The chemical problem at this site on the bacterial GlcNAc-PI de-N-acetylase was its mixed character. Leucine and valine side chains lay among lysines and acidic residues, next to a loop with accessible backbone. A binder had to cover the nonpolar parts while accommodating polar groups that would otherwise be satisfied by water.

The target sequence was: MCIKNLEALVLVAHADDETLGAGGVIQKLVKSGWKVNVTALSNGILDVRGMIEDNRSGFESACKLLGVHDCRLLGFKDQKFDEIPMADLANSVASLHLKPDLIITHVDSDLNMDHRLTCEVAKIIGRPKSKPVSILGCEIPNTSFWNATTFPANYFVDITDEVDLKIEAFAKYTGEIQEYPHPWSRKGLKLLAEYHGMQAGFRFAEAFSIIRAYESRLL

The starting design, a 63-residue minibinder, was: GIPVSKLTEKQLREKAKKYKALAPYLLNFWERGKKEGPESPRFEALQLLLAKAAARAKRRKKR

A model of the two together, with the target as the first chain:
């Protein structure tokens, strides 16, 4: 008997962030009976030093592989969120009419401006107007490695059984997956999960920072 | 074996039944995949999940 109708929203800036930061916890939530939706603010198209990368098909495939209920790209331009009024960013998410019990987003200490602005959107959307909403910030390996301070991990999810499928989901982003020692490599992602496992007392873990937590609104 | 995308609901329920609490989770991948078509990544996930569940059950018998 399913006695909970809990919903999670993974609200991230860019296609791939949902898998890099939450690919393990998404699986755990789905396994526990949560409905998990993923929304990325960007349009899934990157212009990196004159090279165009189209992550839209990777986003759809990765989300489906992870068991996501619905995934959506909102169409804001990569690295240009700061040109959009905050109200417009927030309204674009509010217009989806989602009713999450838990939001997973970025941390406000992230080096990437798009990530920080997405965290602010999550705090607006997560106001407890009609019900409590827990908010976790995920780690994006690379920006978390190059910050002046380490990722502020204080919530750990055992992903021992989920880490391999997380890595396969990230591999759907064929233009983003890299070779070791880059953190976006198969080995790099597994090593990071193993490192957080050591912090938490598991074989492999995914780490988060609690922004706001409620009893019954977490995994 | 038969590819997971070609299983009937009955056949999948038989495969999943020995994994008990995981059965609803596994069935959800199959149901969503059937609506999306045989190329759905949900079938790829289902095949991997079934293989992992089988490997885990085998290790428990050795204990």
């Amino acid at each position: 008997m399913c006695i909970k109708n809990l919903e999670a929203l993974v609200l991230v800036a860019h296609a791939d962030d949902e898998t890099l930061g939450a690919g393990g916890v998404i699986q755990k939530l789905v396994k526990s009976g949560w409905k998990v939706n993923v929304t990325a603010l960007s349009n899934g198209i990157l212009d990196v030093r004159g090279m165009i990368e189209d992550n839209r098909s990777g986003f759809e495939s990765a989300c489906k592989l992870l068991g996501v209920h619905d995934c959506r790209l909102l169409g804001f331009k990569d690295q240009k969120f700061d040109e959009i009024p905050m109200a417009d960013l927030a309204n674009s998410v509010a217009s989806l009419h989602l009713k999450p019990d838990l939001i997973i987003t970025h941390v406000d200490s992230d080096l990437n401006m798009d990530h920080r602005l997405t965290c602010e959107v999550a705090k607006i959307i997560g106001r407890p107007k009609s019900k409590p909403v827990s908010i976790l910030g995920c780690e994006i390996p690379n920006t978390s490695f190059w910050n002046a301070t380490t990722f502020p991990a204080n919530y750990f999810v055992d992903i021992t059984d989920e880490v391999d499928l997380k890595i396969e989901a990230f591999a759907k982003y064929t233009g983003e997956i890299q070779e070791y020692p880059h953190p976006w490599s198969r080995k790099g992602l597994k090593l990071l999960a193993e490192y957080h496992g050591m912090q938490a007392g598991f074989r492999f873990a995914e780490a988060f920072s609690i922004i706001r937590a409620y009893e019954s609104r977490l995994l | 074996g038969i590819p997971v995308s070609k299983l009937t609901e009955k056949q999948l329920r038989e495969k999943a039944k020995k994994y008990k609490a995981l059965a609803p989770y596994l069935l959800n991948f199959w149901e969503r995949g059937k609506k999306e078509g045989p190329e759905s990544p949900r079938f790829e996930a289902l095949q991997l999940l079934l293989a992992k569940a089988a490997a885990r059950a085998k290790r428990r018998k050795k204990r």

All structures and outcomes here came from computational prediction, not measurement, so real binding may differ. Each candidate was made from, and compared with, the best design up to that point, called the parent sequence.

## Candidate 1: R56Y

R56Y was predicted to be very harmful. Binder R56, in helix 3, had only grazed target D161, yet with tyrosine there the binder could not be placed reliably. Losing a positive charge near an acidic residue may have mattered, although so light a contact did not explain the size of the effect.

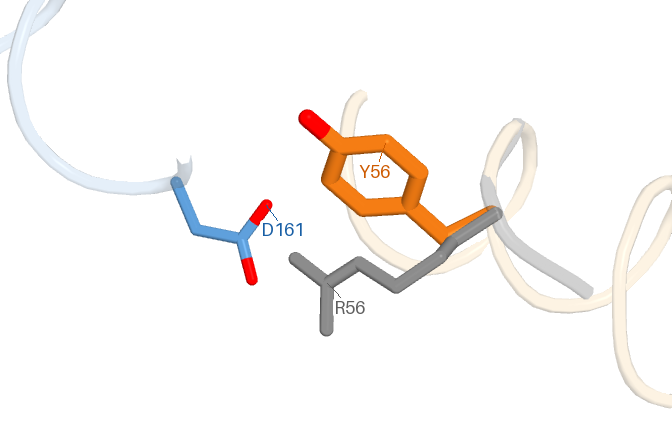
R56Y is laid onto the parent's pose near target D161, with the old side chain gray, the new one orange and target residues blue. Each close-up shows one of several predicted models, with close polar atoms joined by dashes; some don't hold up in repeat predictions, and the text doesn't count them.

## Candidate 2: F29Y, R32I, E44S

Together, F29Y, R32I and E44S were predicted to do severe harm. In binder helix 2, F29 had rested against target L66 and G67, while R32 hydrogen-bonded to target H69, including its backbone. E44, in helix 3, had touched target L65 and formed a salt bridge with target K172. No dependable binding arrangement remained. Isoleucine cannot make arginine's hydrogen bonds, serine has no charge, and tyrosine brought a hydroxyl to a nonpolar contact, so any of the three could have contributed.

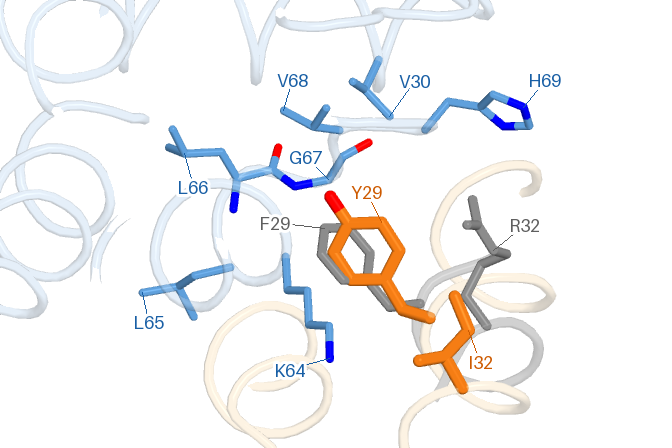
F29Y and R32I are shown with target V30 and the stretch from K64 to H69.

## Candidate 3: R42K, L49R, R56Y

The prediction for R42K, L49R and R56Y, all in helix 3, was strongly harmful. Binder R42 had lain against target K64 and hydrogen-bonded to the backbone of target V68, while L49 and R56 had brushed target L165 and D161, respectively. The binder's position became uncertain. Since R56Y had been very damaging alone, this said little about the shorter lysine at 42 or the new charge at 49.

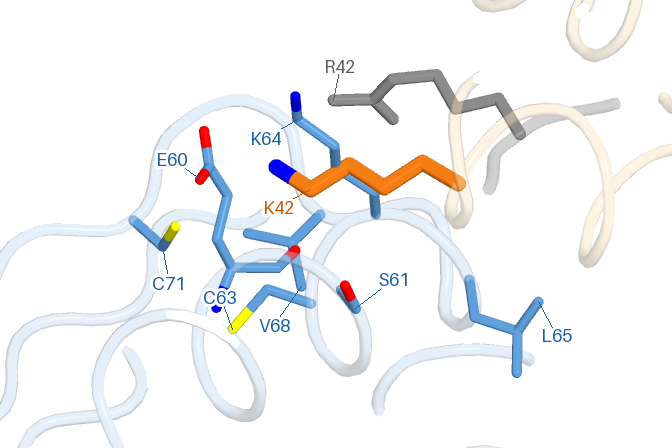
R42K is overlaid on the parent's pose, among target residues including K64, L65 and V68.

## Candidate 4: F29W, R42V, E44Q

Combining F29W, R42V and E44Q was predicted to be highly harmful, and no trustworthy complex emerged. Tryptophan may have been too bulky for the spot that F29 had occupied beside target L66 and G67. Valine could not reproduce R42's hydrogen bond to the target V68 backbone, and glutamine removed the charge that had paired with target K172. These possible costs could not be separated.

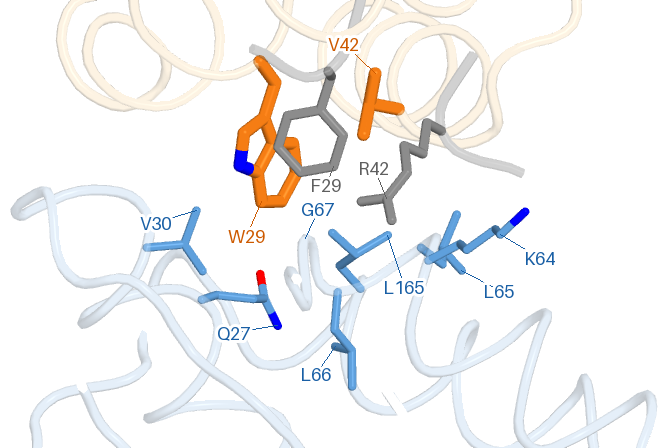
F29W and R42V appear with nearby target residues, including K64, L65, L66 and G67.

## Candidate 5: Y25T, P41T, R42Q

Y25T, P41T and R42Q came out as very harmful in the prediction. Binder Y25, in helix 2, had covered target V30 and K31, and P41, in helix 3, had sat against target S61 and K64. The edited binder was modelled in a different position: T25 met target F76, T41 met target L96, and Q42 touched target L74 and hydrogen-bonded to the target L73 backbone. The move suggested that the original site had lost too much support.

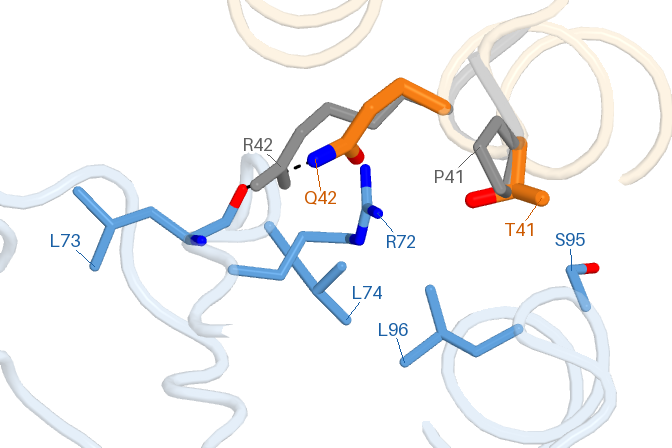
R42Q and P41T are shown by target R72, L73, L74, S95 and L96, with the old binder laid onto the new pose.

## Candidate 6: L22F, F29M, R32D

A large harmful effect was predicted for L22F with F29M and R32D. L22, in a binder loop, had leaned on target K31, but the candidate gave no reliable contacts for comparison. Methionine gave up the flat ring beside target L66 and G67, and aspartate replaced the long hydrogen-bond donor to target H69 with a short acceptor. Either was a plausible cause, as was the extra bulk at 22.

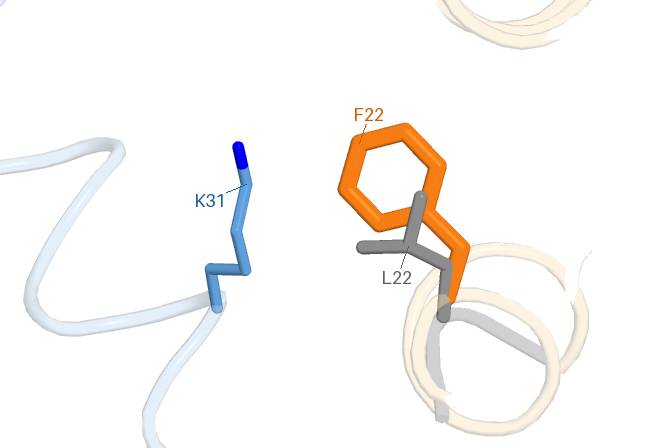
L22F is superimposed on the parent's pose beside target K31.

## Candidate 7: K15Y, Y25L, K52S

The set K15Y, Y25L and K52S was predicted to be severely harmful, leaving the docking unresolved. Binder K15, in helix 1, had made no lasting contact with the target. K52, in helix 3, had lain against target D161 and formed a salt bridge with target D164, which serine could not do. Leucine at 25 also removed the ring over target V30 and K31, so separate parts of the interface changed at once.

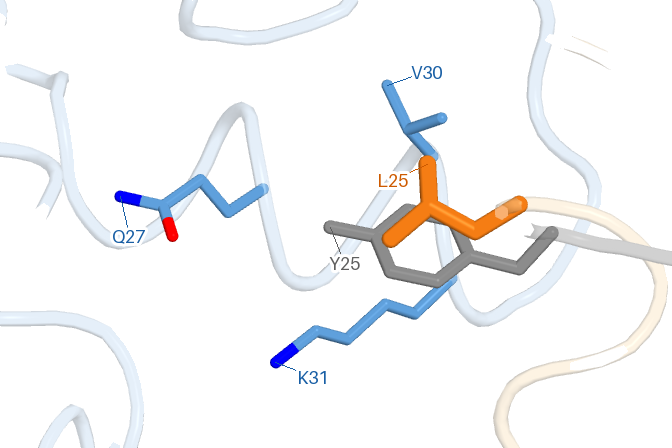
Y25L is drawn with target Q27, V30 and K31.

## Candidate 8: Y25L

On its own, Y25L was still predicted to be very harmful. Tyrosine had spanned target V30 and K31, whereas the leucine version had no convincing placement. Hydrophobicity alone was apparently insufficient. An aromatic ring offers a broad face to a valine and to the carbon chain of a lysine, which the shorter, branched leucine probably could not match.

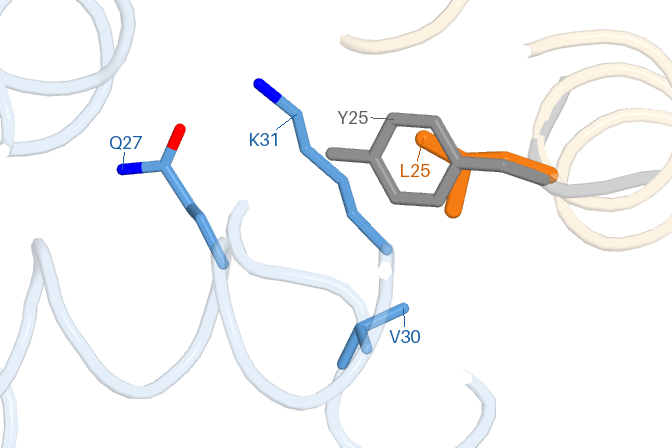
The single edit Y25L is shown next to target Q27, V30 and K31.

## Candidate 9: Y25W

Y25W was predicted to be harmful, though less so than leucine. Tryptophan kept the contacts with target V30 and K31. Elsewhere, binder P41 gained contact with target L65 and binder A45 with target L165, while binder K52 no longer lay against target D161. An aromatic ring thus seemed able to preserve the arrangement, but the larger one may have shifted the fit.

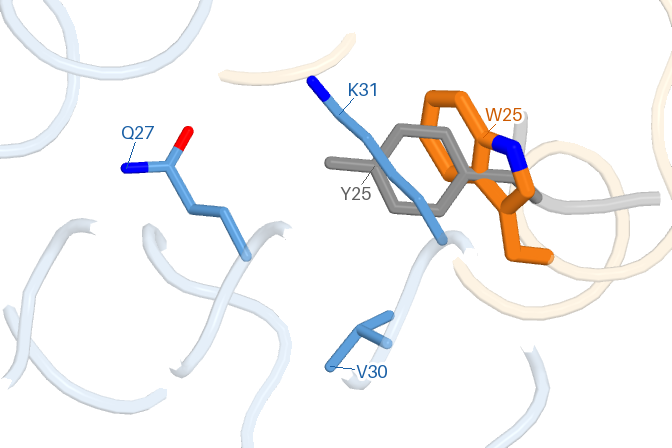
Y25W is seen alongside target Q27, V30 and K31.

## Candidate 10: E44G

Considerable harm was predicted from E44G. Glycine removed the side chain that had both touched target L65 and paired with target K172, and the complex lost its definition. Glycine also tends to destabilize helices, so a less stable binder helix 3 may have added to the cost.

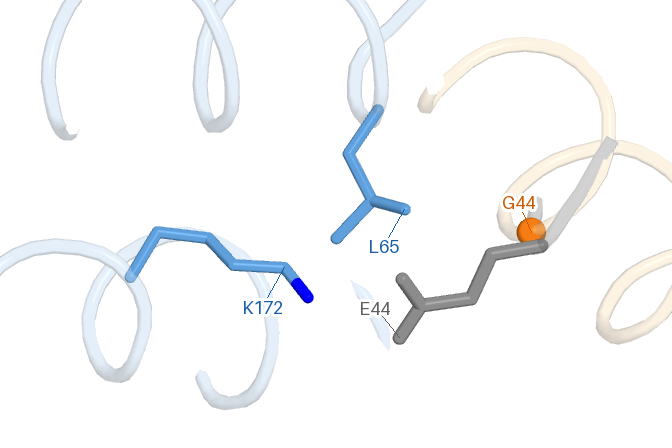
E44G is laid onto the parent's pose with target L65 and K172.

## Candidate 11: L22D, L49I, K62R

Together, L22D, L49I and K62R were predicted to be helpful, and this candidate replaced the starting design as the parent sequence. Binder L22 had rested on target K31, whereas D22 only skimmed it. In helix 3, I49 brushed target L165 much as leucine had, and position 62 made no consistent target contact before or after. Binder P41 also picked up target L65.

A negative charge near target K31 might have been favorable, but no salt bridge appeared. The contacts did not clearly explain the gain, and no single edit could take the credit.

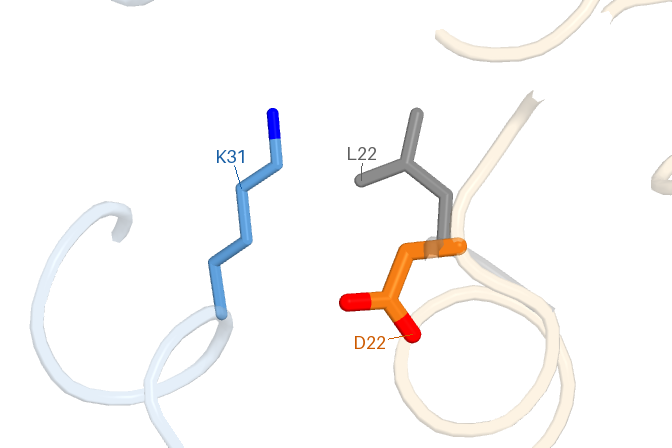
L22D is shown beside target K31.

## Candidate 12: R42L

Against the new parent sequence, R42L was predicted to be highly harmful. Arginine had run alongside target K64 and hydrogen-bonded to the target V68 backbone, while the leucine variant could not be docked with any certainty. Leucine has nonpolar surface but no side-chain donor, suggesting that arginine's reach and polar tip were important.

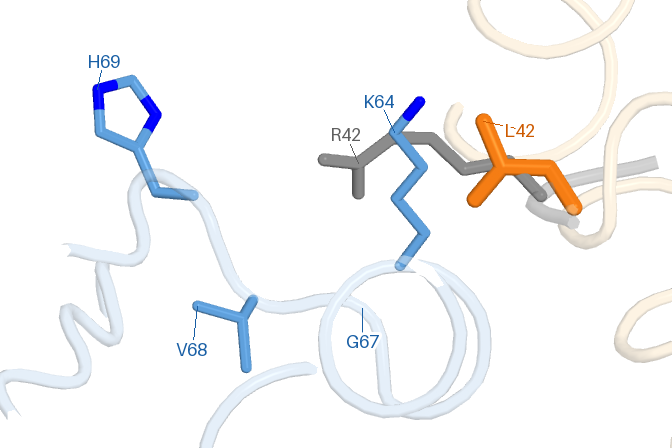
R42L appears with target K64, G67, V68 and H69.

## Candidate 13: E36Y, P41Q, A45S

For E36Y, P41Q and A45S, the computed outcome was strongly harmful. Binder E36, in helix 2, had touched target K64 and formed a salt bridge with it. In helix 3, P41 had nestled against target S61, K64 and L65, and A45 against target L65. No credible arrangement survived. Tyrosine erased a charge pair while glutamine and serine brought polar groups toward a leucine, and either change could have been responsible.

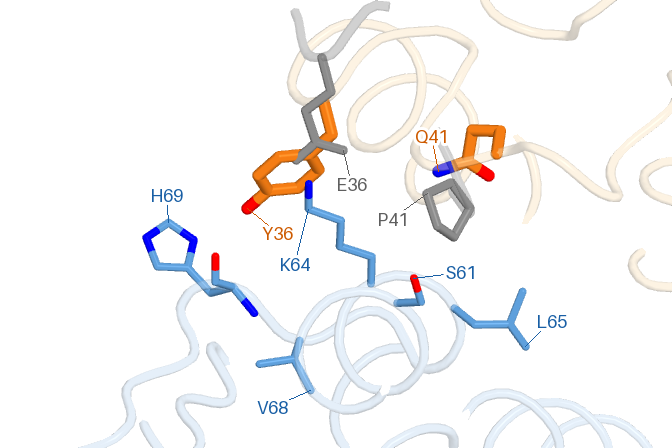
E36Y and P41Q are overlaid on the parent's pose near target S61, K64, L65, V68 and H69.

## Candidate 14: Y25L, R42Y, K52R

Y25L combined with R42Y and K52R was predicted to be very harmful, with no clear binding position. Y25L had already been damaging alone, and tyrosine at 42 was unlikely to mimic arginine's bond to the target V68 backbone. Arginine at 52 kept the charge that had paired with target D164, but its own effect could not be judged in this company.

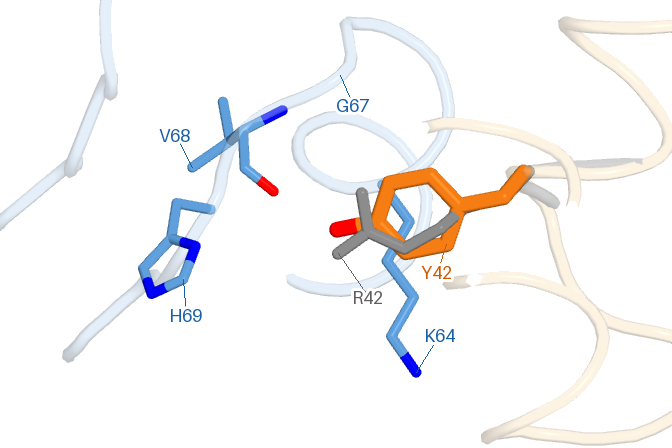
R42Y is superimposed on the parent's pose with target K64, G67, V68 and H69.

## Candidate 15: Y25M

The prediction marked Y25M as severely harmful. With methionine in place of the ring over target V30 and K31, the binder had no well-defined placement. A longer, flexible side chain therefore served no better than leucine had. Since tryptophan had done less damage than either, a flat aromatic surface of about tyrosine's size seemed to be preferred.

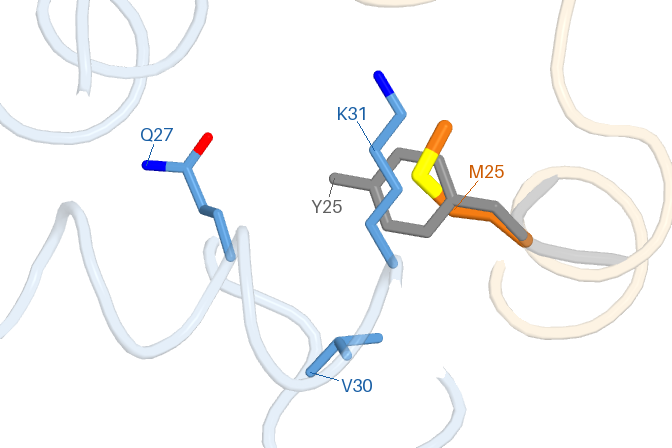
Y25M is drawn beside target Q27, V30 and K31.

## Candidate 16: R42N

R42N was predicted to cause major harm, and the modelled complex became unreliable. Asparagine can donate hydrogen bonds, but it was probably too short to lie along target K64 and reach the target V68 backbone. Like leucine, it also lacked arginine's charge. Every candidate that replaced R42 had fared much worse, although only leucine and asparagine were tested alone.

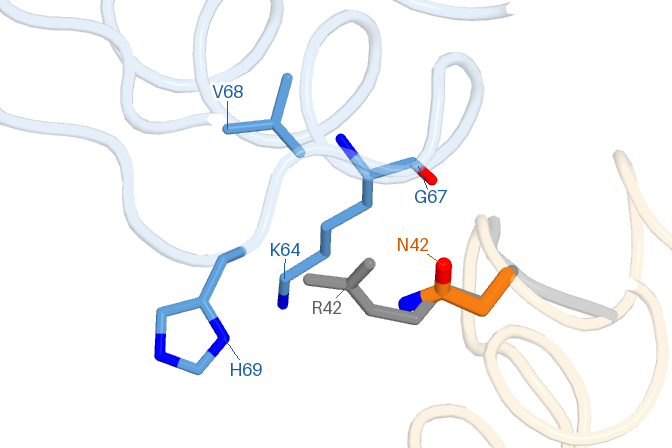
R42N is shown with target K64, G67, V68 and H69.

## Candidate 17: N28M

N28M was predicted to be helpful and was carried forward. Binder N28, in helix 2, had made glancing contact with target V30, and methionine lightly touched target G67 as well. A flexible, nonpolar side chain may have suited the edge of the patch covered by binder Y25 and F29 better than an amide did, though such faint contacts gave only a partial explanation.

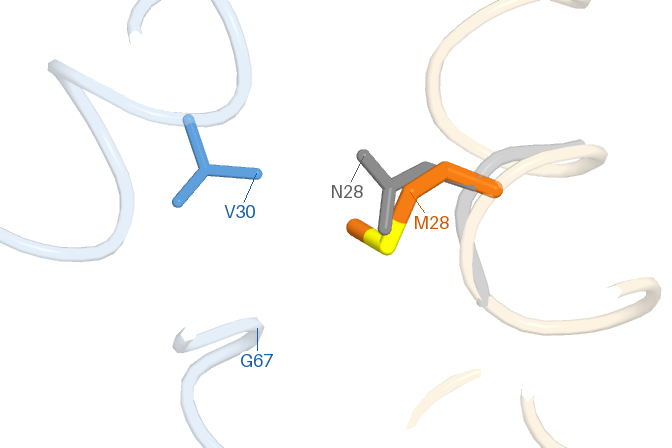
N28M appears with target V30 and G67.

## The resulting design

The best design overall carried L22D, N28M, L49I and K62R, and was predicted to be far better than the start, with a confidently modelled interface. In it, binder I49 sat against target L165 and binder R56 formed a salt bridge with target D161, both at positions that had initially made only marginal contact.

Its sequence was: GIPVSKLTEKQLREKAKKYKADAPYLLMFWERGKKEGPESPRFEALQLILAKAAARAKRRKRR

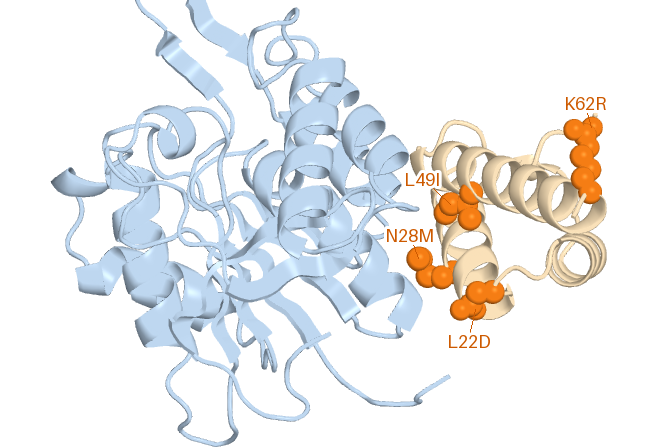
The whole final complex is shown with the target pale blue, the binder pale orange and the side chains that differ from the start as orange spheres.

## What this target wanted from a binder

The predictions most clearly favored tyrosine at binder position 25, over target V30 and K31, and arginine at 42, along target K64 and bonded to the V68 backbone. Single edits also supported keeping binder E44 opposite target K172 and binder R56 near target D161, though each was compared alone with just one alternative.

Other preferences rested on modelled contacts and combined edits. Binder F29 supplied a ring against target L66 and G67, compact P41 and A45 fitted against target L65, and nonpolar I49 met target L165. Around these, binder R32 hydrogen-bonded to the target H69 backbone, while binder E36 and K52 offered opposite charges to target K64 and D164.

The predictions disfavored aliphatic or oversized side chains at 25, shorter neutral ones at 42, glycine at 44 and tyrosine at 56. They favored leaving the central contacts and charge pairs intact and making changes at the margins, such as methionine at 28.